# Reshaping a minibinder for a PD(D/E)XK endonuclease domain

The starting design is an 86-residue helical minibinder with no settled position on its target: the prediction cannot place it with confidence. That target is a PD(D/E)XK endonuclease domain-containing protein from Candidatus Nitrosopelagicus sp., possibly represented here by just one domain.

Target sequence: MSEKENSKQITGNAGLFYASYQLAKRGWNVLPTSRNSKGPDLFIYSQDGKKMYKIQVKALSKHNHINPGKMDSWLMNDIIIICTNVYSNPEIYIGKPKQFTVNKHGWIQKDSYTKFKDNWKIIK

Starting design: MSKKTRELLEMFYDMAKMLIPGDEGLEDDHVDYLKDVVKKLKKQKDISEGSKNVIKLVEKITAKGDKATLDEVKEAYEEAKKVLSQ

Co-folded model of the target and the binder:
Amino acid sequence: MSEKENSKQITGNAGLFYASYQLAKRGWNVLPTSRNSKGPDLFIYSQDGKKMYKIQVKALSKHNHINPGKMDSWLMNDIIIICTNVYSNPEIYIGKPKQFTVNKHGWIQKDSYTKFKDNWKIIK
Amino acid sequence: MSKKTRELLEMFYDMAKMLIPGDEGLEDDHVDYLKDVVKKLKKQKDISEGSKNVIKLVEKITAKGDKATLDEVKEAYEEAKKVLSQ
Repeated sequence: MSEKENSKQITGNAGLFYASYQLAKRGWNVLPTSRNSKGPDLFIYSQDGKKMYKIQVKALSKHNHINPGKMDSWLMNDIIIICTNVYSNPEIYIGKPKQFTVNKHGWIQKDSYTKFKDNWKIIK
Repeated sequence: MSKKTRELLEMFYDMAKMLIPGDEGLEDDHVDYLKDVVKKLKKQKDISEGSKNVIKLVEKITAKGDKATLDEVKEAYEEAKKVLSQ
């Protein structure tokens, strides 16, 4: 296992677990999917079972530009959570897949998603 | 230069332009993107010497991964800028 592959997995896990903690303390049941499957990283359920969301978590070591990857996988989700600064003071940005501005080369620029900071109101 | 070669160089140029104003450096997804761009550039026929220089500079970046400096990205960016202006 290369040092680079190990580091990427650690960053991804740090963001995933931080987002899961933030969701759990807000009252959600949190179910991770199996790794490397298409689509969501998490399924979450309300305590009464009436609400369910499919969530992809994008984890970054810094507040940086995002590649959504394959658009069909991105669009499978109800919610995207971006978790930045996972090794220091993590920050959370929350939007629906289509709310993110993707430039002509497929990047979501770091300043374009700042408006989604702590946007927990869309997960109710 | 071919349309495809220009498009690939522009993909690098625009990514580098996006990254250089900050001090955040490269994430793994940025490195993976650059590796793909270089792979496709190497398949192009009629690669100019300028384009070969860009490829070499970008390969140095991808070899370093997230340890690559923004100065190294800027060096490759300036070379790509020259090539694209022709």

Nothing here is measured; both the structures and the outcomes are computed. Each design makes replacements in the incumbent, the best binder sequence so far.

## p.Met15Gln + p.Asp23Tyr + p.Glu27Asp

This trio ranks higher than the start and becomes the incumbent. A defined interface appears, with Gln15 in the binder's first helix lying against target Trp107 and hydrogen-bonding to it. In the following loop, Asp27 grazes target Leu60, Asn64 and His65, while Tyr23 finds no consistent partner. No single replacement can take the credit.

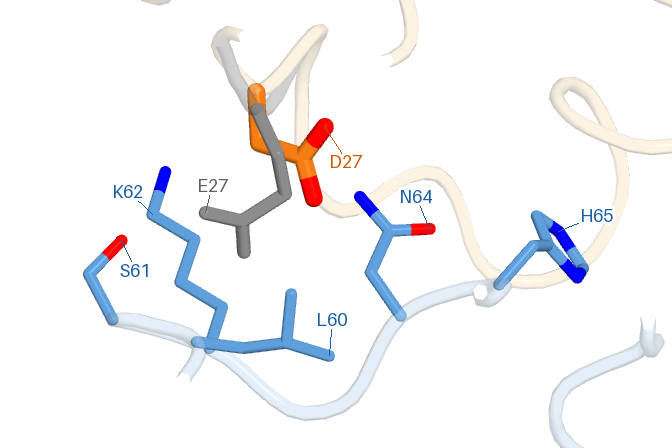
Binder p.Glu27Asp, with the old side chain gray, the new one orange, and target Leu60, Ser61, Lys62, Asn64 and His65 blue. The close-ups each come from a single predicted structure, whose polar contacts are dashed; a bond that most other predictions lack is treated as absent in the text.

## p.Asp32Pro

Predicted affinity is lower with proline at 32. Asp32, in the binder's second helix, forms a salt bridge with target Lys8. Proline removes the charge and may distort the helix, either of which could explain why the binder's placement becomes uncertain.

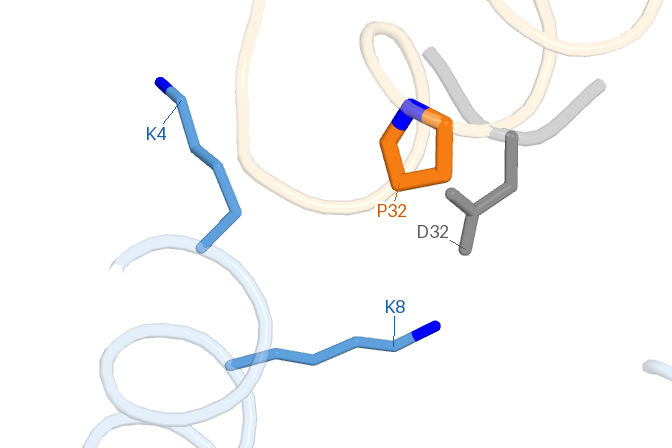
Binder p.Asp32Pro beside target Lys4 and Lys8.

## p.Glu10Leu + p.Pro21Trp + p.Asp29Ser

This design comes out far behind in the prediction. In the incumbent, Glu10 and Pro21 only brush target His105 and Lys110, respectively, while Asp29 rests against target Asn67 and Trp107. The variant has no reliable placement, perhaps because it shortens residue 29 or loses a loop-stiffening proline.

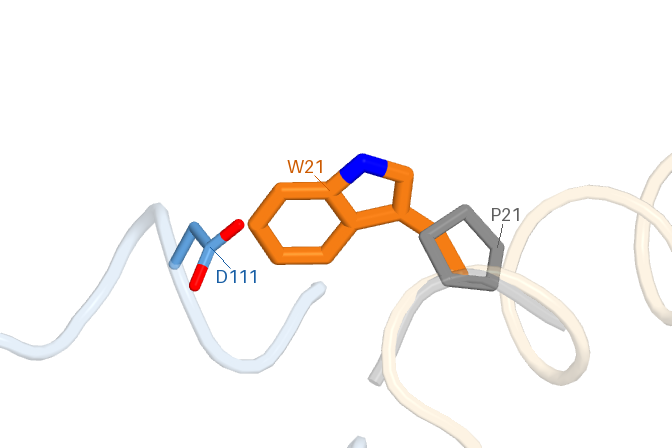
Binder p.Pro21Trp, overlaid on the incumbent's pose, with target Asp111.

## p.Gly22Tyr + p.Asp28Gln + p.Tyr33Thr

Together these are predicted to diminish binding greatly. The backbone of binder Gly22 hydrogen-bonds to target Lys110, Asp28 leans on target Lys8, and Tyr33 meets target Trp107. No dependable interface remains afterward. The loop may need glycine's flexibility, and threonine is a small substitute for an aromatic ring.

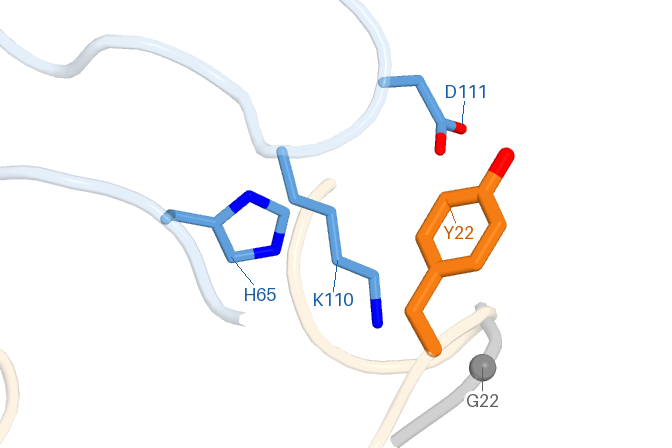
Binder p.Gly22Tyr, overlaid on the incumbent's pose, with target His65, Lys110 and Asp111.

## p.Pro21Asp + p.His30Asp + p.Asp32Glu

The acidic combination ranks lower. Binder His30 ordinarily nestles against target Asn64 and Trp107, where a carboxylate is plausibly unwelcome. Glu32 keeps the charge that pairs with target Lys8 but changes its reach. With the binder's position now unclear, the cause stays open.

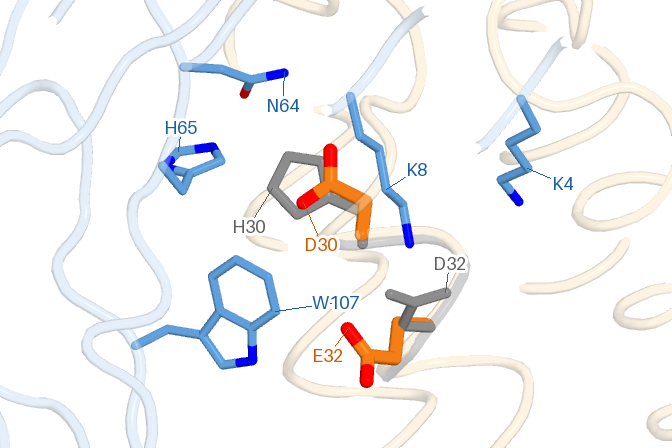
Binder p.His30Asp + p.Asp32Glu, overlaid on the incumbent's pose, with target Lys8, Asn64, His65 and Trp107.

## p.Asp14Thr + p.Gln15Glu + p.Lys35Met

Predicted affinity is much lower for this set. Removing binder Lys35 should ease repulsion from target Lys4, but the design also gives up Asp14, which forms a salt bridge with target Lys104 and a hydrogen bond with His105. Glu15 puts a charge where glutamine meets target Trp107. These costs may dominate, since the binder no longer settles convincingly.

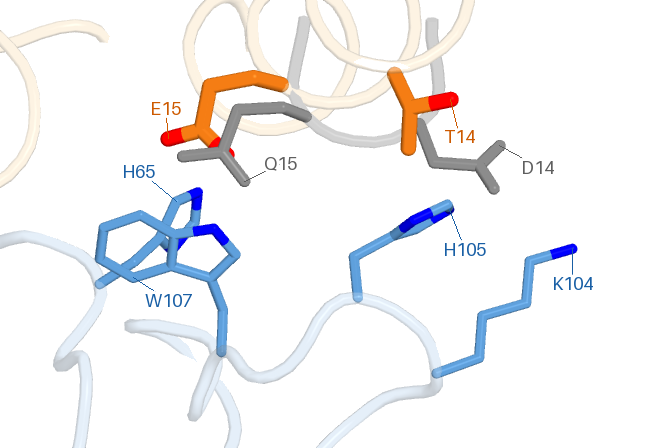
Binder p.Asp14Thr + p.Gln15Glu with target His65, Lys104, His105 and Trp107.

## p.Gln15Tyr + p.Leu19Gln + p.Glu24Gln

This design comes out far ahead in the prediction, and all three replacements carry forward. Tyr15 gives up glutamine's hydrogen bond to target Trp107 but offers it a broad aromatic surface. Gln19 touches target His65, as leucine does. Gln24 stays against target Lys62 and adds a hydrogen bond to the His63 backbone.

Nearby contacts shift too. Binder Asp27 now presses against target Leu60 and hydrogen-bonds to the backbone of Ser61 and Lys62, while binder Asp29 eases away from target Asn67 and Trp107. Aromatic packing and a better-seated loop could both contribute.

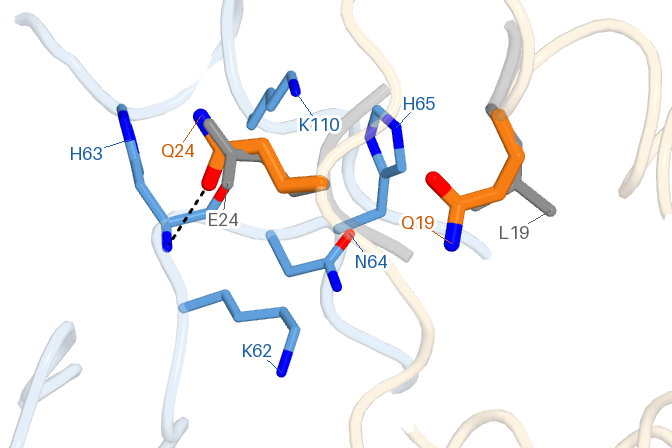
Binder p.Leu19Gln + p.Glu24Gln with target Lys62, His63, Asn64, His65 and Lys110.

## p.Asp14Ser + p.Gln24Asn + p.Tyr33Arg

Against the new incumbent, this trio ranks lower. Ser14 retains contact with target His105 but loses the Lys104 salt bridge. Asn24 still bonds to the target's His63 backbone but lets go of Lys62. Arg33 stays on target Trp107 and adds hydrogen bonds to Asn67 and the backbone of His105 and Gly106, which apparently fail to offset the losses.

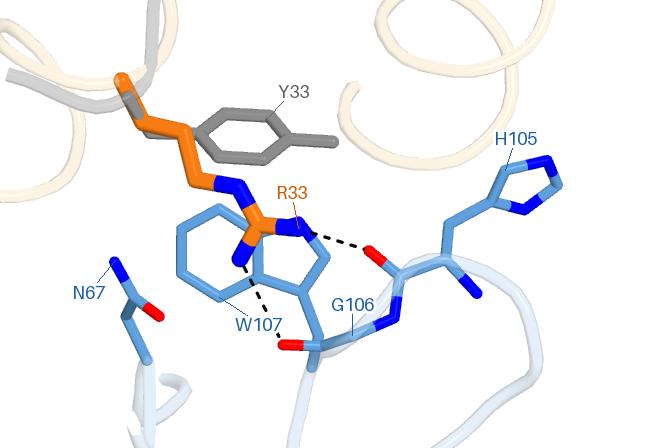
Binder p.Tyr33Arg with target Asn67, His105, Gly106 and Trp107.

## p.Gln24Tyr + p.His30Ile + p.Tyr33Phe

These more hydrophobic side chains are predicted to diminish binding sharply. The incumbent's His30 fits among target Asn64, His65 and Trp107 and hydrogen-bonds to the His65 backbone, which isoleucine's side chain cannot do. Added bulk at 24 or the missing hydroxyl at 33 might also explain why no clear binding arrangement emerges.

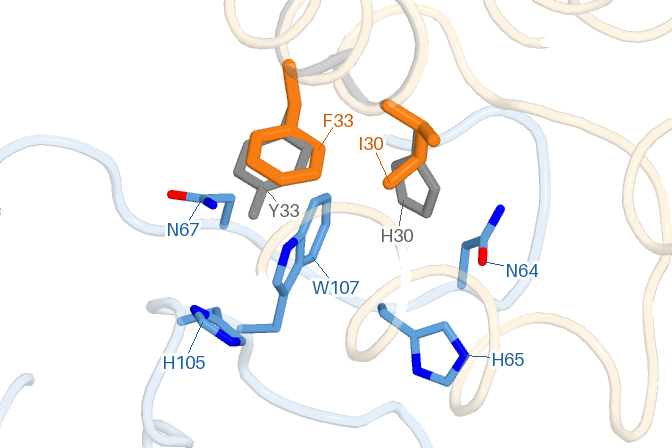
Binder p.His30Ile + p.Tyr33Phe, overlaid on the incumbent's pose, with target Asn64, His65, Asn67 and Trp107.

## p.Asp14Pro + p.Gln24His + p.Asp28Glu

The resulting design ranks far lower. Proline cannot reproduce Asp14's bonds to target Lys104 and His105, and probably disrupts the first helix. The other replacements alter residues that hydrogen-bond to the target backbone, Gln24 at His63 and Asp28 at Lys8. The new placement is too uncertain to interpret.

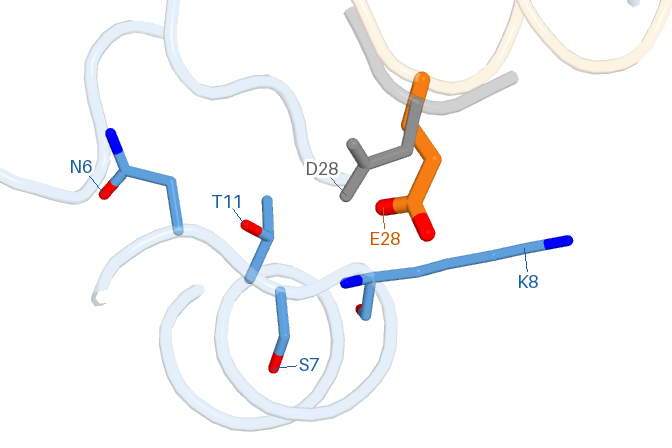
Binder p.Asp28Glu, overlaid on the incumbent's pose, with target Asn6, Ser7, Lys8 and Thr11.

## p.Asp27Glu + p.Asp29Arg + p.His30Arg

With these longer side chains, predicted affinity is far lower. Binder Asp27 hydrogen-bonds to target Ser61, Lys62 and Asn64, a network glutamate may overshoot. The arginines replace a lightly engaged Asp29 and a closely fitted His30, bringing positive charge toward a lysine-rich surface. The model no longer finds a trustworthy fit.

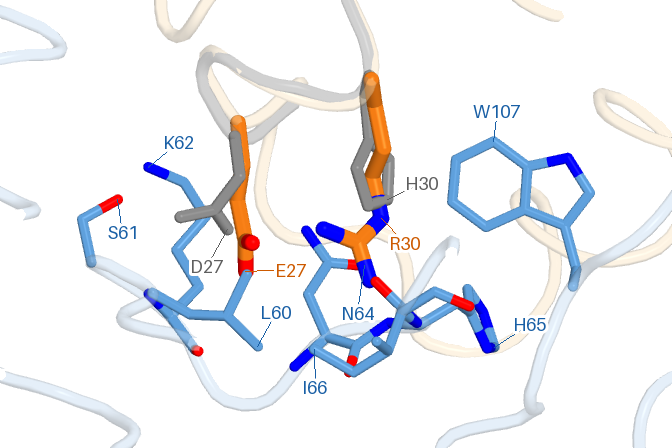
Binder p.Asp27Glu + p.His30Arg, overlaid on the incumbent's pose, with target Ser61, Lys62, Asn64, His65 and Trp107.

## p.Glu10Asn + p.Met18Val + p.Leu26Phe

This combination falls well behind in the prediction. Binder Glu10 and Leu26 make only glancing contact, whereas Met18 lies across target His65, Trp107 and Gln109. Valine is shorter and less suited to a helix, making it a plausible, though unisolated, reason the complex becomes ill-defined.

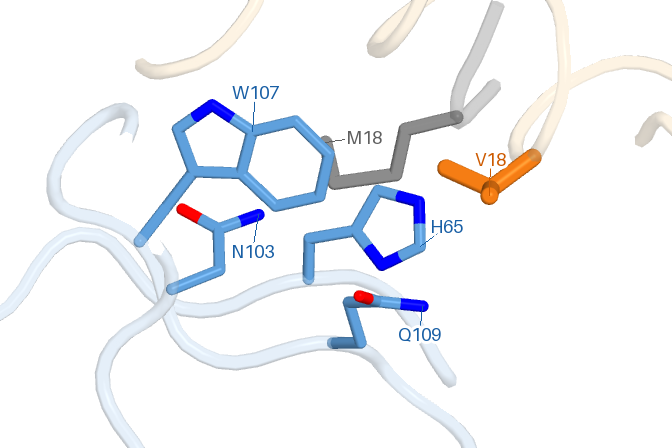
Binder p.Met18Val with target His65, Asn103, Trp107 and Gln109.

## p.Tyr15Leu

Leucine at 15 ranks far lower. It still touches target Trp107, but the surroundings rearrange. Binder Gln19 and the Pro21 backbone gain hydrogen bonds to target Asn64 and Lys110, respectively. Asp27 trades its bond to the target's Lys62 backbone for a salt bridge, and His30 stops packing against target His65. This lone replacement suggests that tyrosine's size or aromatic shape matters beyond simple contact.

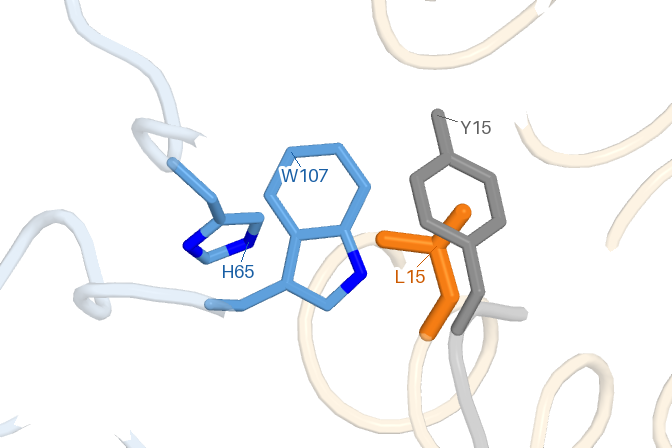
Binder p.Tyr15Leu with target His65 and Trp107.

## p.Glu10Gln + p.Asp27Gln + p.Asp32Asn

Turning these acids into amides is predicted to diminish binding greatly. Gln27 hydrogen-bonds to target Ser61 and touches Asn64, but lacks aspartate's hold on the target backbone. Asn32 forfeits the salt bridge to target Lys8, and binder Asp28 loses its bond to that lysine's backbone. Position 10, already marginal, drops out of contact. Charge and fit probably both suffer.

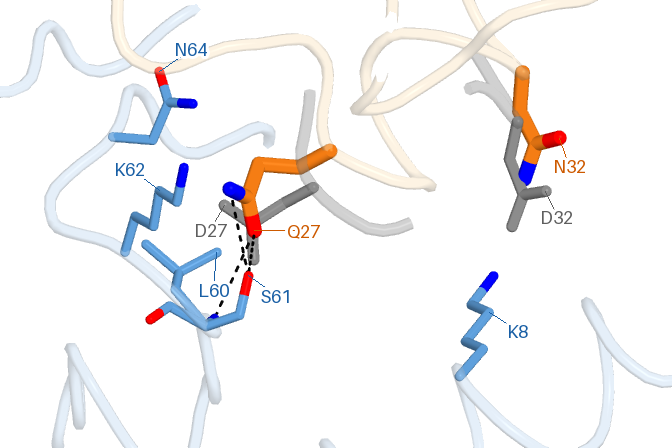
Binder p.Asp27Gln + p.Asp32Asn with target Lys8, Leu60, Ser61, Lys62 and Asn64.

## p.Gln24Glu

Restoring glutamate is predicted to boost binding, and this design becomes the incumbent. Like glutamine, Glu24 rests on target Lys62 and hydrogen-bonds to the His63 backbone, so the contacts do not explain the gain. Longer-range attraction to lysines might. The earlier large advance therefore seems to come from Tyr15 and Gln19, singly or together.

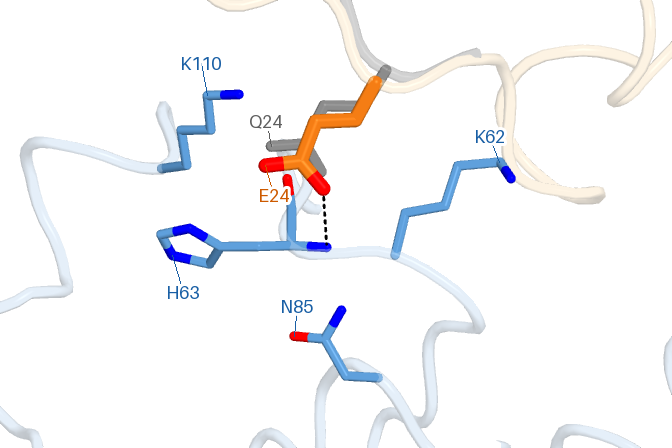
Binder p.Gln24Glu with target Lys62, His63, Asn85 and Lys110.

## p.Tyr15Gln + p.Gln19Leu + p.Lys64His

Predicted affinity is much lower with this trio. Gln15 regains its hydrogen bond to target Trp107, but Leu19 only skims target Asn64 and His65. Binder Glu24, Asp27 and His30 lose bonds to the target backbone at His63, Ser61 and His65, respectively. Binder position 64, in the third helix, has no lasting target contact either way, so the reversions are the likelier cause.

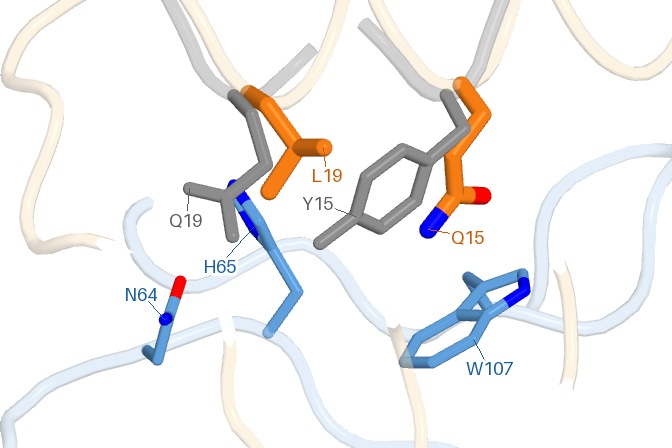
Binder p.Tyr15Gln + p.Gln19Leu with target Asn64, His65 and Trp107.

## The final design: p.Met15Tyr + p.Leu19Gln + p.Asp23Tyr + p.Glu27Asp

The best design overall is the one with Glu24 restored. It ranks far higher than the start and has a confidently predicted interface.

Final sequence: MSKKTRELLEMFYDYAKMQIPGYEGLDDDHVDYLKDVVKKLKKQKDISEGSKNVIKLVEKITAKGDKATLDEVKEAYEEAKKVLSQ

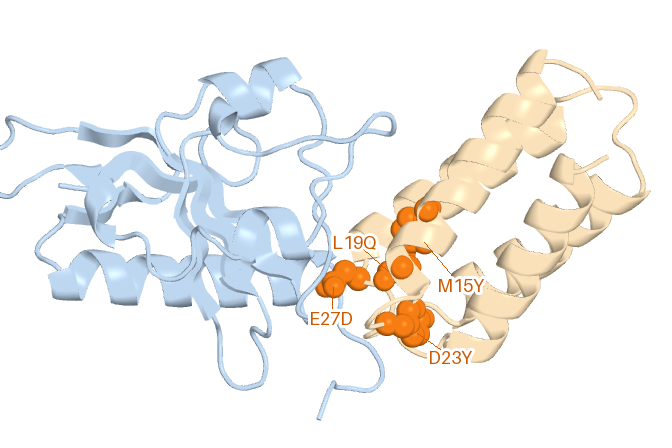
The whole final complex, with the target pale blue, the binder pale orange, and side chains that differ from the start as orange spheres.

## What this target wants from a binder

The predictions favor surrounding target Trp107 with binder Tyr15, Met18, His30 and Tyr33: rings plus a long, flexible side chain. The evidence is cleanest at 15, where tyrosine far outranks leucine. Most other preferences are inferred from grouped replacements.

Along the target stretch from Leu60 to His65, they favor well-fitted polar groups: Gln19 beside target His65, glutamate over glutamine at 24, a short aspartate at 27, and a hydrogen-bonding histidine at 30. Binder Gly22 and Gly25 use their backbones to bond to target Lys110 and Asn64, respectively.

They also favor acids facing the target's lysines, with binder Asp14 at Lys104 and binder Asp28 and Asp32 at Lys8. Designs fare worse in the prediction when they neutralize these acids, put proline in the contacting helices, lengthen Asp27, shorten Met18, or replace Gly22 or His30.